The target is an integron gene cassette protein from Alphaproteobacteria.

Target sequence: MADYYTHFSCLLDVGAPEIAARAVDLYLHLQDEDQESAEPQWHGFDVSRINEPGRSLLWIHSEDSGDVENVVAFVLRCAEEFDLTGLWGFTYSHSCSRPRIDAFGGGAQVLDLGARKSIGWMDAAHWLQAALQGIDPDE

Starting minibinder sequence: SLNRIYSMREILREMRRLGSDKEKLLRYLDELAEEYKEYGEKNPNRKIIVDYMLDNVKRLRRKVERR

Predicted structure:
Amino acid sequence: MADYYTHFSCLLDVGAPEIAARAVDLYLHLQDEDQESAEPQWHGFDVSRINEPGRSLLWIHSEDSGDVENVVAFVLRCAEEFDLTGLWGFTYSHSCSRPRIDAFGGGAQVLDLGARKSIGWMDAAHWLQAALQGIDPDE
Amino acid sequence: SLNRIYSMREILREMRRLGSDKEKLLRYLDELAEEYKEYGEKNPNRKIIVDYMLDNVKRLRRKVERR
């Protein structure tokens, strides 16, 4: 029996402590909506505030395993709700409790919060396949 | 038709399976873009993530087309 993991731990600066409080409230509200949904959408990550001088940071992390696209969806929703700007991104890993083929890797995502768009991403397996095919893996 | 959002990992895995066949890759990405558009019309509350995924698919298509 093998367990597959996606892990991450990152910070999002929302600019002000009252906005951070509102963002946690938004996360909890979205969780409540999922309880009534046949198709839950806001799972695979946890959101809390950390004890730090500015108190404007959200800690976004996986538990046992995570969902990268749901984190992106939440951060984009925060960008819309709170008019966030600037570049933001995070890294994540893929692993397994056993040495399964194609189970290990990871990547990164970078967003322009103001434009609500991806700037770019990388994925280790995709990078490797391109290199092995003789294609420039950084294009 | 889509019943959920495919992750970037799932999309990239399918592209790896198709290999270096440029025409198959472009057809896959075009079909995927159409499926996301339909999903977004059926699920307007998910517009933000759908637009994000469509932008990613469009970027992948440009990379494949340049090969």

Every structure described here, and every rise, fall or lack of change in affinity, is a computed estimate rather than a measurement.

## R9V and Y52M

What happens when the starting binder takes R9V in its first helix and Y52M in its third?

Predicted affinity is lower, and the starting design remains the current lead. Val9 rests against the target's His94, as Arg9 does. Tyr52 lies against the target's Val72, Leu76, Leu111 and Ser118 and hydrogen bonds to Gln109, whereas methionine loses both Leu111 and that bond. Among other shifts, the binder's Ile5 gains contact with the target's Glu69, while its Ile48 and Arg67 lose the target's Arg77 and Ile135, respectively. Removing the aromatic ring is a plausible cause, but the effects of the two substitutions cannot be separated.

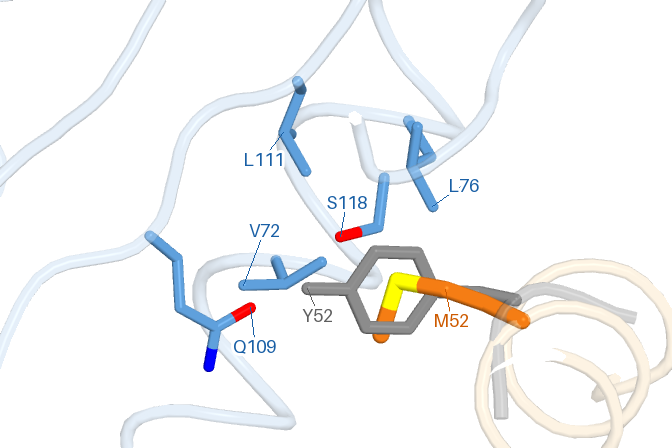
Y52M is shown with the old side chain in gray, the new one in orange, and the target's Val72, Leu76, Gln109, Leu111 and Ser118 in blue. In every panel, a dashed line is a polar contact in that particular model; the text goes by what most predictions agree on, which may be fewer bonds.

## N56R

How does the binder respond to N56R, which puts a long, positive side chain on its third helix?

This mutant has lower predicted affinity and is set aside. Asn56 only grazes the target's Ser118 and Trp121, while arginine hydrogen bonds to Gln109 and Ser118 and leans on Trp121. These added contacts do not explain the decline.

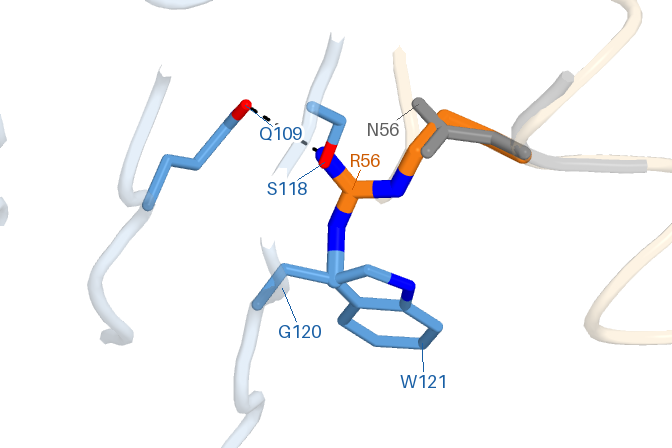
N56R is shown beside the target's Gln109, Ser118, Gly120 and Trp121.

## K63Q

What comes of removing a charge near the end of the binder's third helix with K63Q?

Predicted affinity is about the same, so the lead keeps its lysine. Lys63 lies against the target's Glu139, and glutamine exchanges that contact for a hydrogen bond to His126. Nearby, the binder's Arg59 gains contact with the target's Trp121 but loses its hydrogen bond to the backbone of Ser118. The gains and losses may simply cancel.

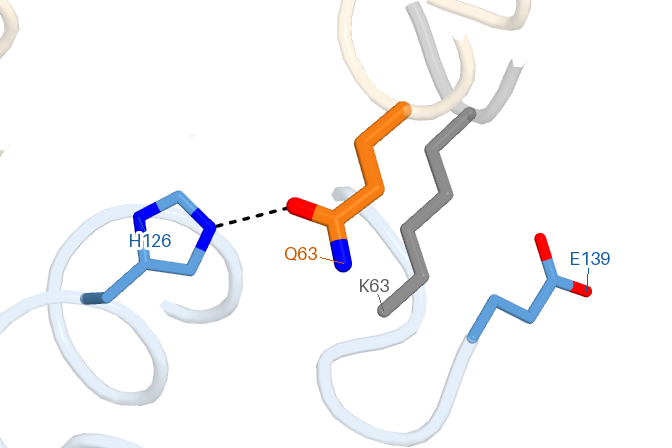
K63Q is shown with the target's His126 and Glu139.

## Y52W

Does a larger aromatic ring, introduced by Y52W, make a difference?

There is little change in predicted affinity, and Tyr52 stays. Tryptophan covers the same target residues, Val72, Leu76, Leu111 and Ser118, and touches Gln109 without hydrogen bonding to it. This suggests that the tyrosine's hydrogen bond is replaceable when a broad ring still covers this largely nonpolar patch.

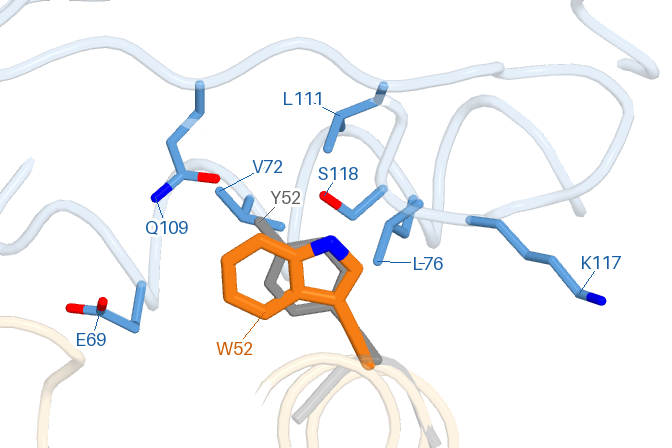
Y52W is shown among the target's Glu69, Val72, Leu76, Gln109, Leu111, Lys117 and Ser118.

## L60K

What if L60K replaces a nonpolar side chain on the binder's third helix with a charged one?

Predicted affinity holds roughly steady, and the substitution is not adopted. Leu60 sits against the target's Trp121. Lysine preserves that contact and adds hydrogen bonds to the target's His126 and the backbone of Glu139. Its hydrocarbon stem probably stands in for leucine, while the new bonds may do little more than replace bonds to water.

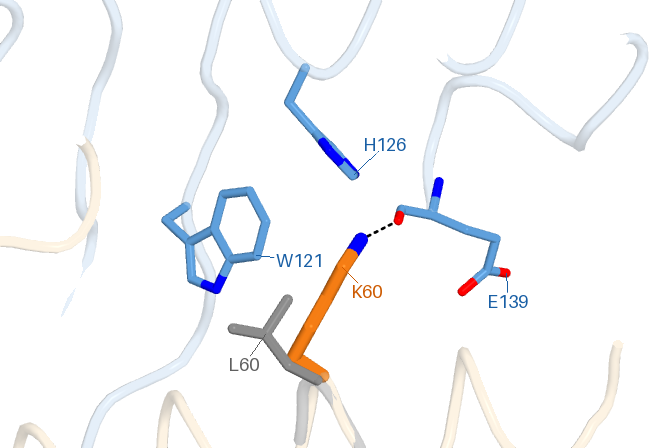
L60K is shown with the target's Trp121, His126 and Glu139.

## M8H

How does M8H, in the binder's first helix, fare?

The mutant is about level with the current lead in predicted affinity, so Met8 remains. Both residues rest on the target's Trp121 and hydrogen bond through their own backbone to its Glu69, although the binder's Ile48 loses the target's Arg77 in the mutant. A backbone bond needs no particular side chain, which may account for some of the tolerance.

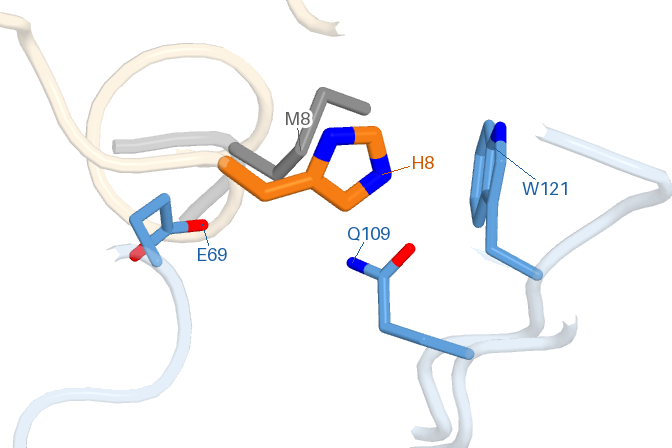
M8H is shown near the target's Glu69, Gln109 and Trp121.

## R46F

What does R46F do in the loop leading into the binder's third helix?

Predicted affinity is far lower, and the mutant is dropped. Arg46 lies against the target's Gln41 and hydrogen bonds to it. With phenylalanine, the complex cannot be modelled reliably, so its contacts are unknown. A ring with neither charge nor a hydrogen bond donor is presumably a poor match for this polar target loop.

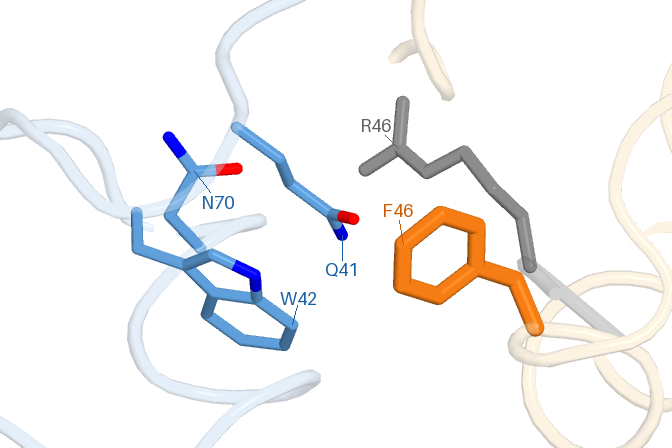
R46F is shown with the target's Gln41, Trp42 and Asn70.

## R46K

What does R46K do at the same position?

It gives higher predicted affinity, and this mutant becomes the current lead. Where arginine engages the target's Gln41, lysine turns to Glu39, forming a salt bridge with its side chain and a hydrogen bond to its backbone. Taken with the phenylalanine result, this suggests that the site favors a positive hydrogen bond donor, and that the shorter lysine places its charge better.

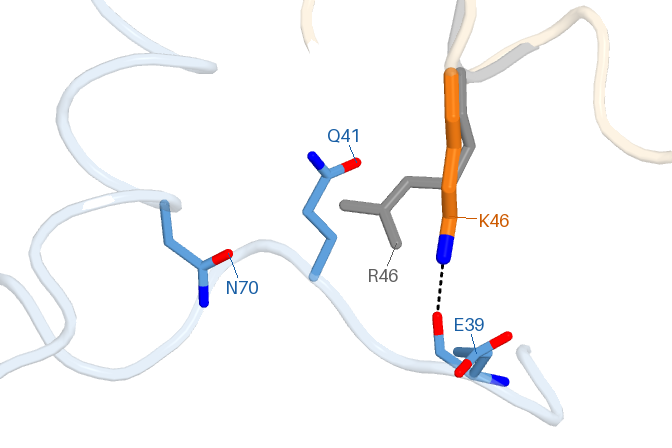
R46K is shown with the target's Glu39, Gln41 and Asn70.

## S20D and K63I

What follows from pairing S20D, in a binder loop, with K63I?

The pair leaves predicted affinity lower than that of the R46K lead, and neither is kept. Binder position 20 only brushes the target's Gln133, whether serine or aspartate. Isoleucine at 63 gives up the lysine's contact with the target's Glu139 and scarcely reaches Trp121. A short nonpolar side chain may be ill suited there, though the new negative charge at 20 could also contribute.

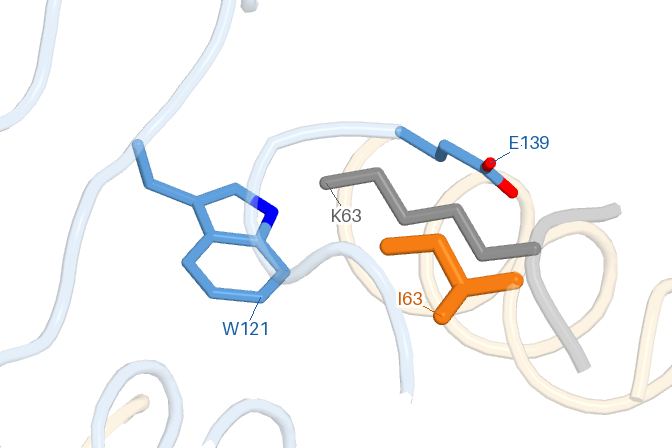
K63I is shown with the target's Trp121 and Glu139.

## M53F

What is the effect of M53F on the binder's third helix?

Predicted affinity is lower, so the lead retains Met53. Both side chains lie against the target's Glu69, and the binder's Tyr52 also reaches that residue in the mutant. The contacts offer no clear reason for the loss, though a rigid ring may fit less easily than flexible methionine.

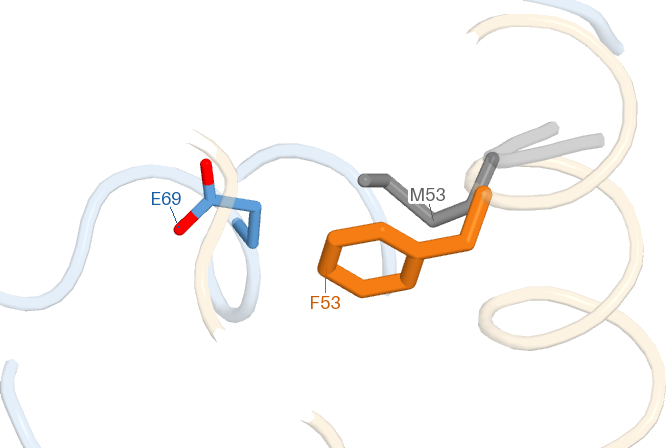
M53F is shown beside the target's Glu69.

## D55E

Does it matter if D55E lengthens an acidic side chain on the same helix?

It does: predicted affinity is lower, and Asp55 stays. Aspartate makes glancing contact with the target's Lys117 and Ser118, and glutamate keeps only the touch on Ser118. A weaker attraction to the positive Lys117 is possible, but such faint contacts are thin evidence.

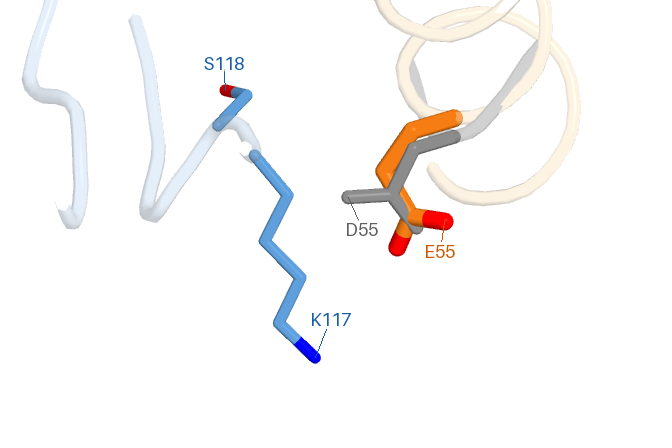
D55E is shown with the target's Lys117 and Ser118.

## Y52S

What happens when Y52S puts a small hydroxyl side chain in place of the binder's tyrosine?

The result is a much lower predicted affinity, and the lead is unchanged. Tyr52 spans the target's Val72, Leu76, Leu111, Lys117 and Ser118 and hydrogen bonds to Gln109, whereas serine only skims Leu76 and Ser118. Since tryptophan is tolerated and the mutant containing methionine falls behind, the likeliest reading is that this patch needs a large aromatic surface.

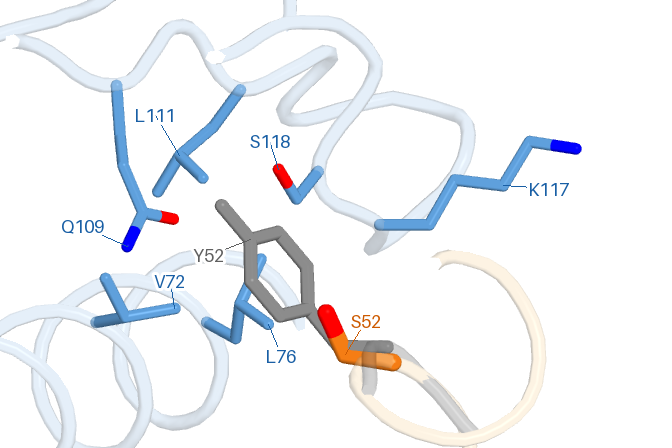
Y52S is shown among the target's Val72, Leu76, Gln109, Leu111, Lys117 and Ser118.

## N3R and K63Q

How does K63Q behave when combined with N3R, near the binder's amino terminus?

Predicted affinity is higher, and both substitutions join R46K in the current lead. Gln63 again trades contact with the target's Glu139 for a hydrogen bond to His126. Arg3, like Asn3, hardly touches the target's Glu39, though its charge may attract that residue from a distance. Elsewhere, the binder's Arg16 gains a salt bridge to the target's Asp102, and the binder's Tyr52 meets the target's Glu69. K63Q alone is neutral, which points toward N3R or the combination, but that earlier mutant lacks Lys46, so the credit remains uncertain.

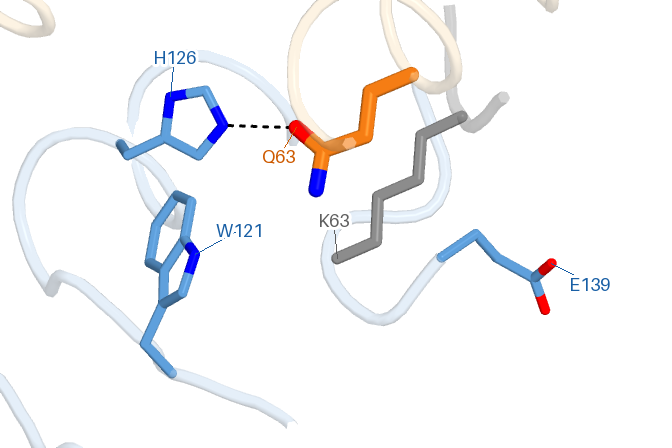
K63Q is shown with the target's Trp121, His126 and Glu139.

## Y36F

What comes of Y36F, which removes a hydroxyl from the binder's second helix?

The mutant's predicted affinity is higher, making it the current lead. Neither tyrosine nor phenylalanine has a lasting contact with the target here, so the interface does not explain the gain. An effect on how the binder's own helices fit together is conceivable.

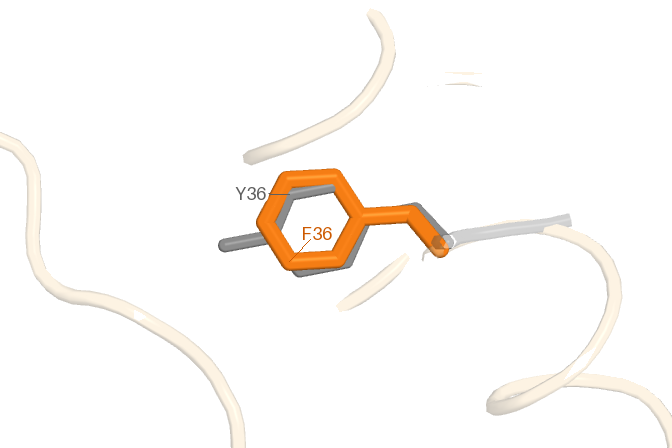
Y36F is shown with no target residue near enough to be drawn.

## Q63R

What if Q63R returns a positive charge to binder position 63?

Predicted affinity is far lower, and Gln63 is retained. In the current lead, glutamine hydrogen bonds to the target's His126 and also rests against Glu139. Arginine leaves both for the target's Trp121. The binder's Arg66 gains a salt bridge to Glu139, while its Arg16 loses the target's Ala125. Charge alone is an unlikely cause, because lysine and glutamine perform alike in the starting design. Arginine's bulkier tip may instead be hard to accommodate.

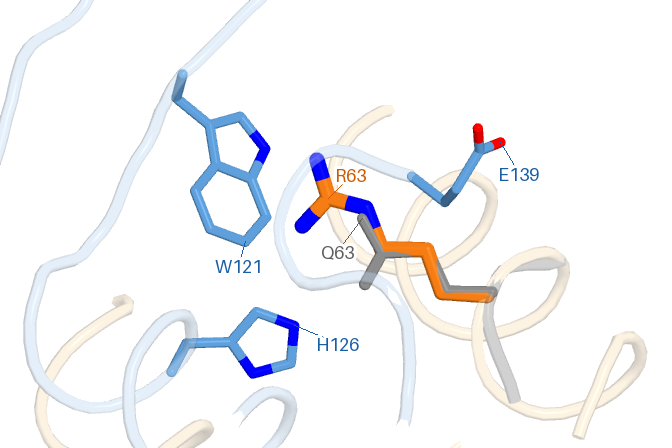
Q63R is shown with the target's Trp121, His126 and Glu139.

## I49N

How does the binder take I49N, a change to a polar residue of similar size early in its third helix?

Much lower predicted affinity follows, so Ile49 stays. Isoleucine sits against Glu69 and Ala73 on a target helix, while asparagine makes only light contact with these and with Gln41 and Asn70. The binder also loses the salt bridge from Arg16 to the target's Asp102 and the hydrogen bond from its own Tyr39 to the target's Glu39. Snug nonpolar contact here may therefore help seat the whole binder.

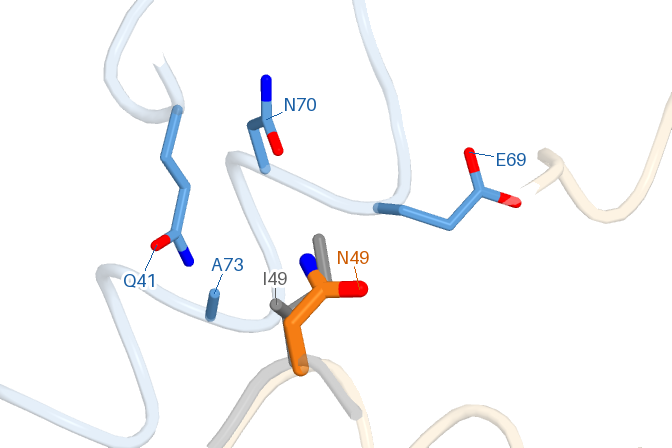
I49N is shown with the target's Gln41, Glu69, Asn70 and Ala73.

## N43L

What does N43L do in the loop between the binder's second and third helices?

Predicted affinity is lower, and the lead keeps Asn43. Asparagine only grazes the target's Glu39, whereas leucine presses against it, as the binder's Lys46 now does too. Meanwhile, the binder's Arg16 loses its salt bridge to the target's Asp102. That loss, or the cost of crowding a charged residue with a nonpolar one, could outweigh the added contact.

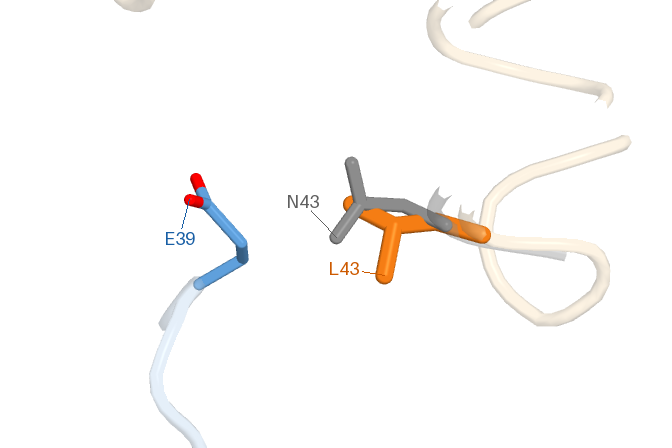
N43L is shown beside the target's Glu39.

## The resulting design

Which design comes out best overall?

It is the one carrying N3R, Y36F, R46K and K63Q. Its predicted affinity is far higher than that of the starting design, and its interface is modelled with confidence.

Final sequence: SLRRIYSMREILREMRRLGSDKEKLLRYLDELAEEFKEYGEKNPNKKIIVDYMLDNVKRLRRQVERR

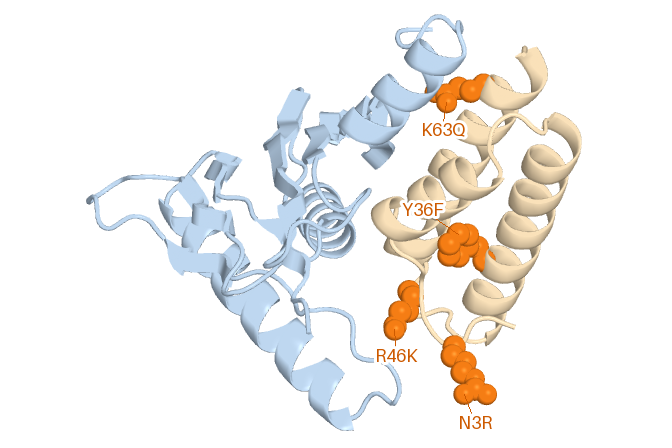
The whole final complex is shown with the target in pale blue, the binder in pale orange, and the side chains changed by N3R, Y36F, R46K and K63Q as orange spheres.

What does this target want from a binder?

The predictions favor a nonpolar face on the binder's third helix. Position 52 calls for a large aromatic residue, tyrosine or tryptophan, over the target's Val72 and its neighbors. Isoleucine suits position 49, against the target's Glu69 and Ala73, with the binder's Ile48 extending the contact along that target helix. The target's Trp121 is covered by the binder's Met8, Leu12 and Leu60, where histidine at 8 or lysine at 60 is also tolerated.

Around this core, the predictions favor well-placed polar groups: lysine at binder position 46 toward the target's Glu39, and glutamine at 63 toward its His126, the latter helping only in a mutant that also has arginine at 3. The binder's Arg13 and Arg16 form modelled salt bridges with the target's Asp102, though neither is tested by substitution. Away from the interface, phenylalanine is preferred to tyrosine at 36.

The changes most strongly disfavored in the predictions are serine at 52, asparagine at 49, phenylalanine at 46 and arginine at 63. N56R, M53F, D55E and N43L are also best avoided, and since several of them add contacts, a busier interface is no guarantee of higher predicted affinity.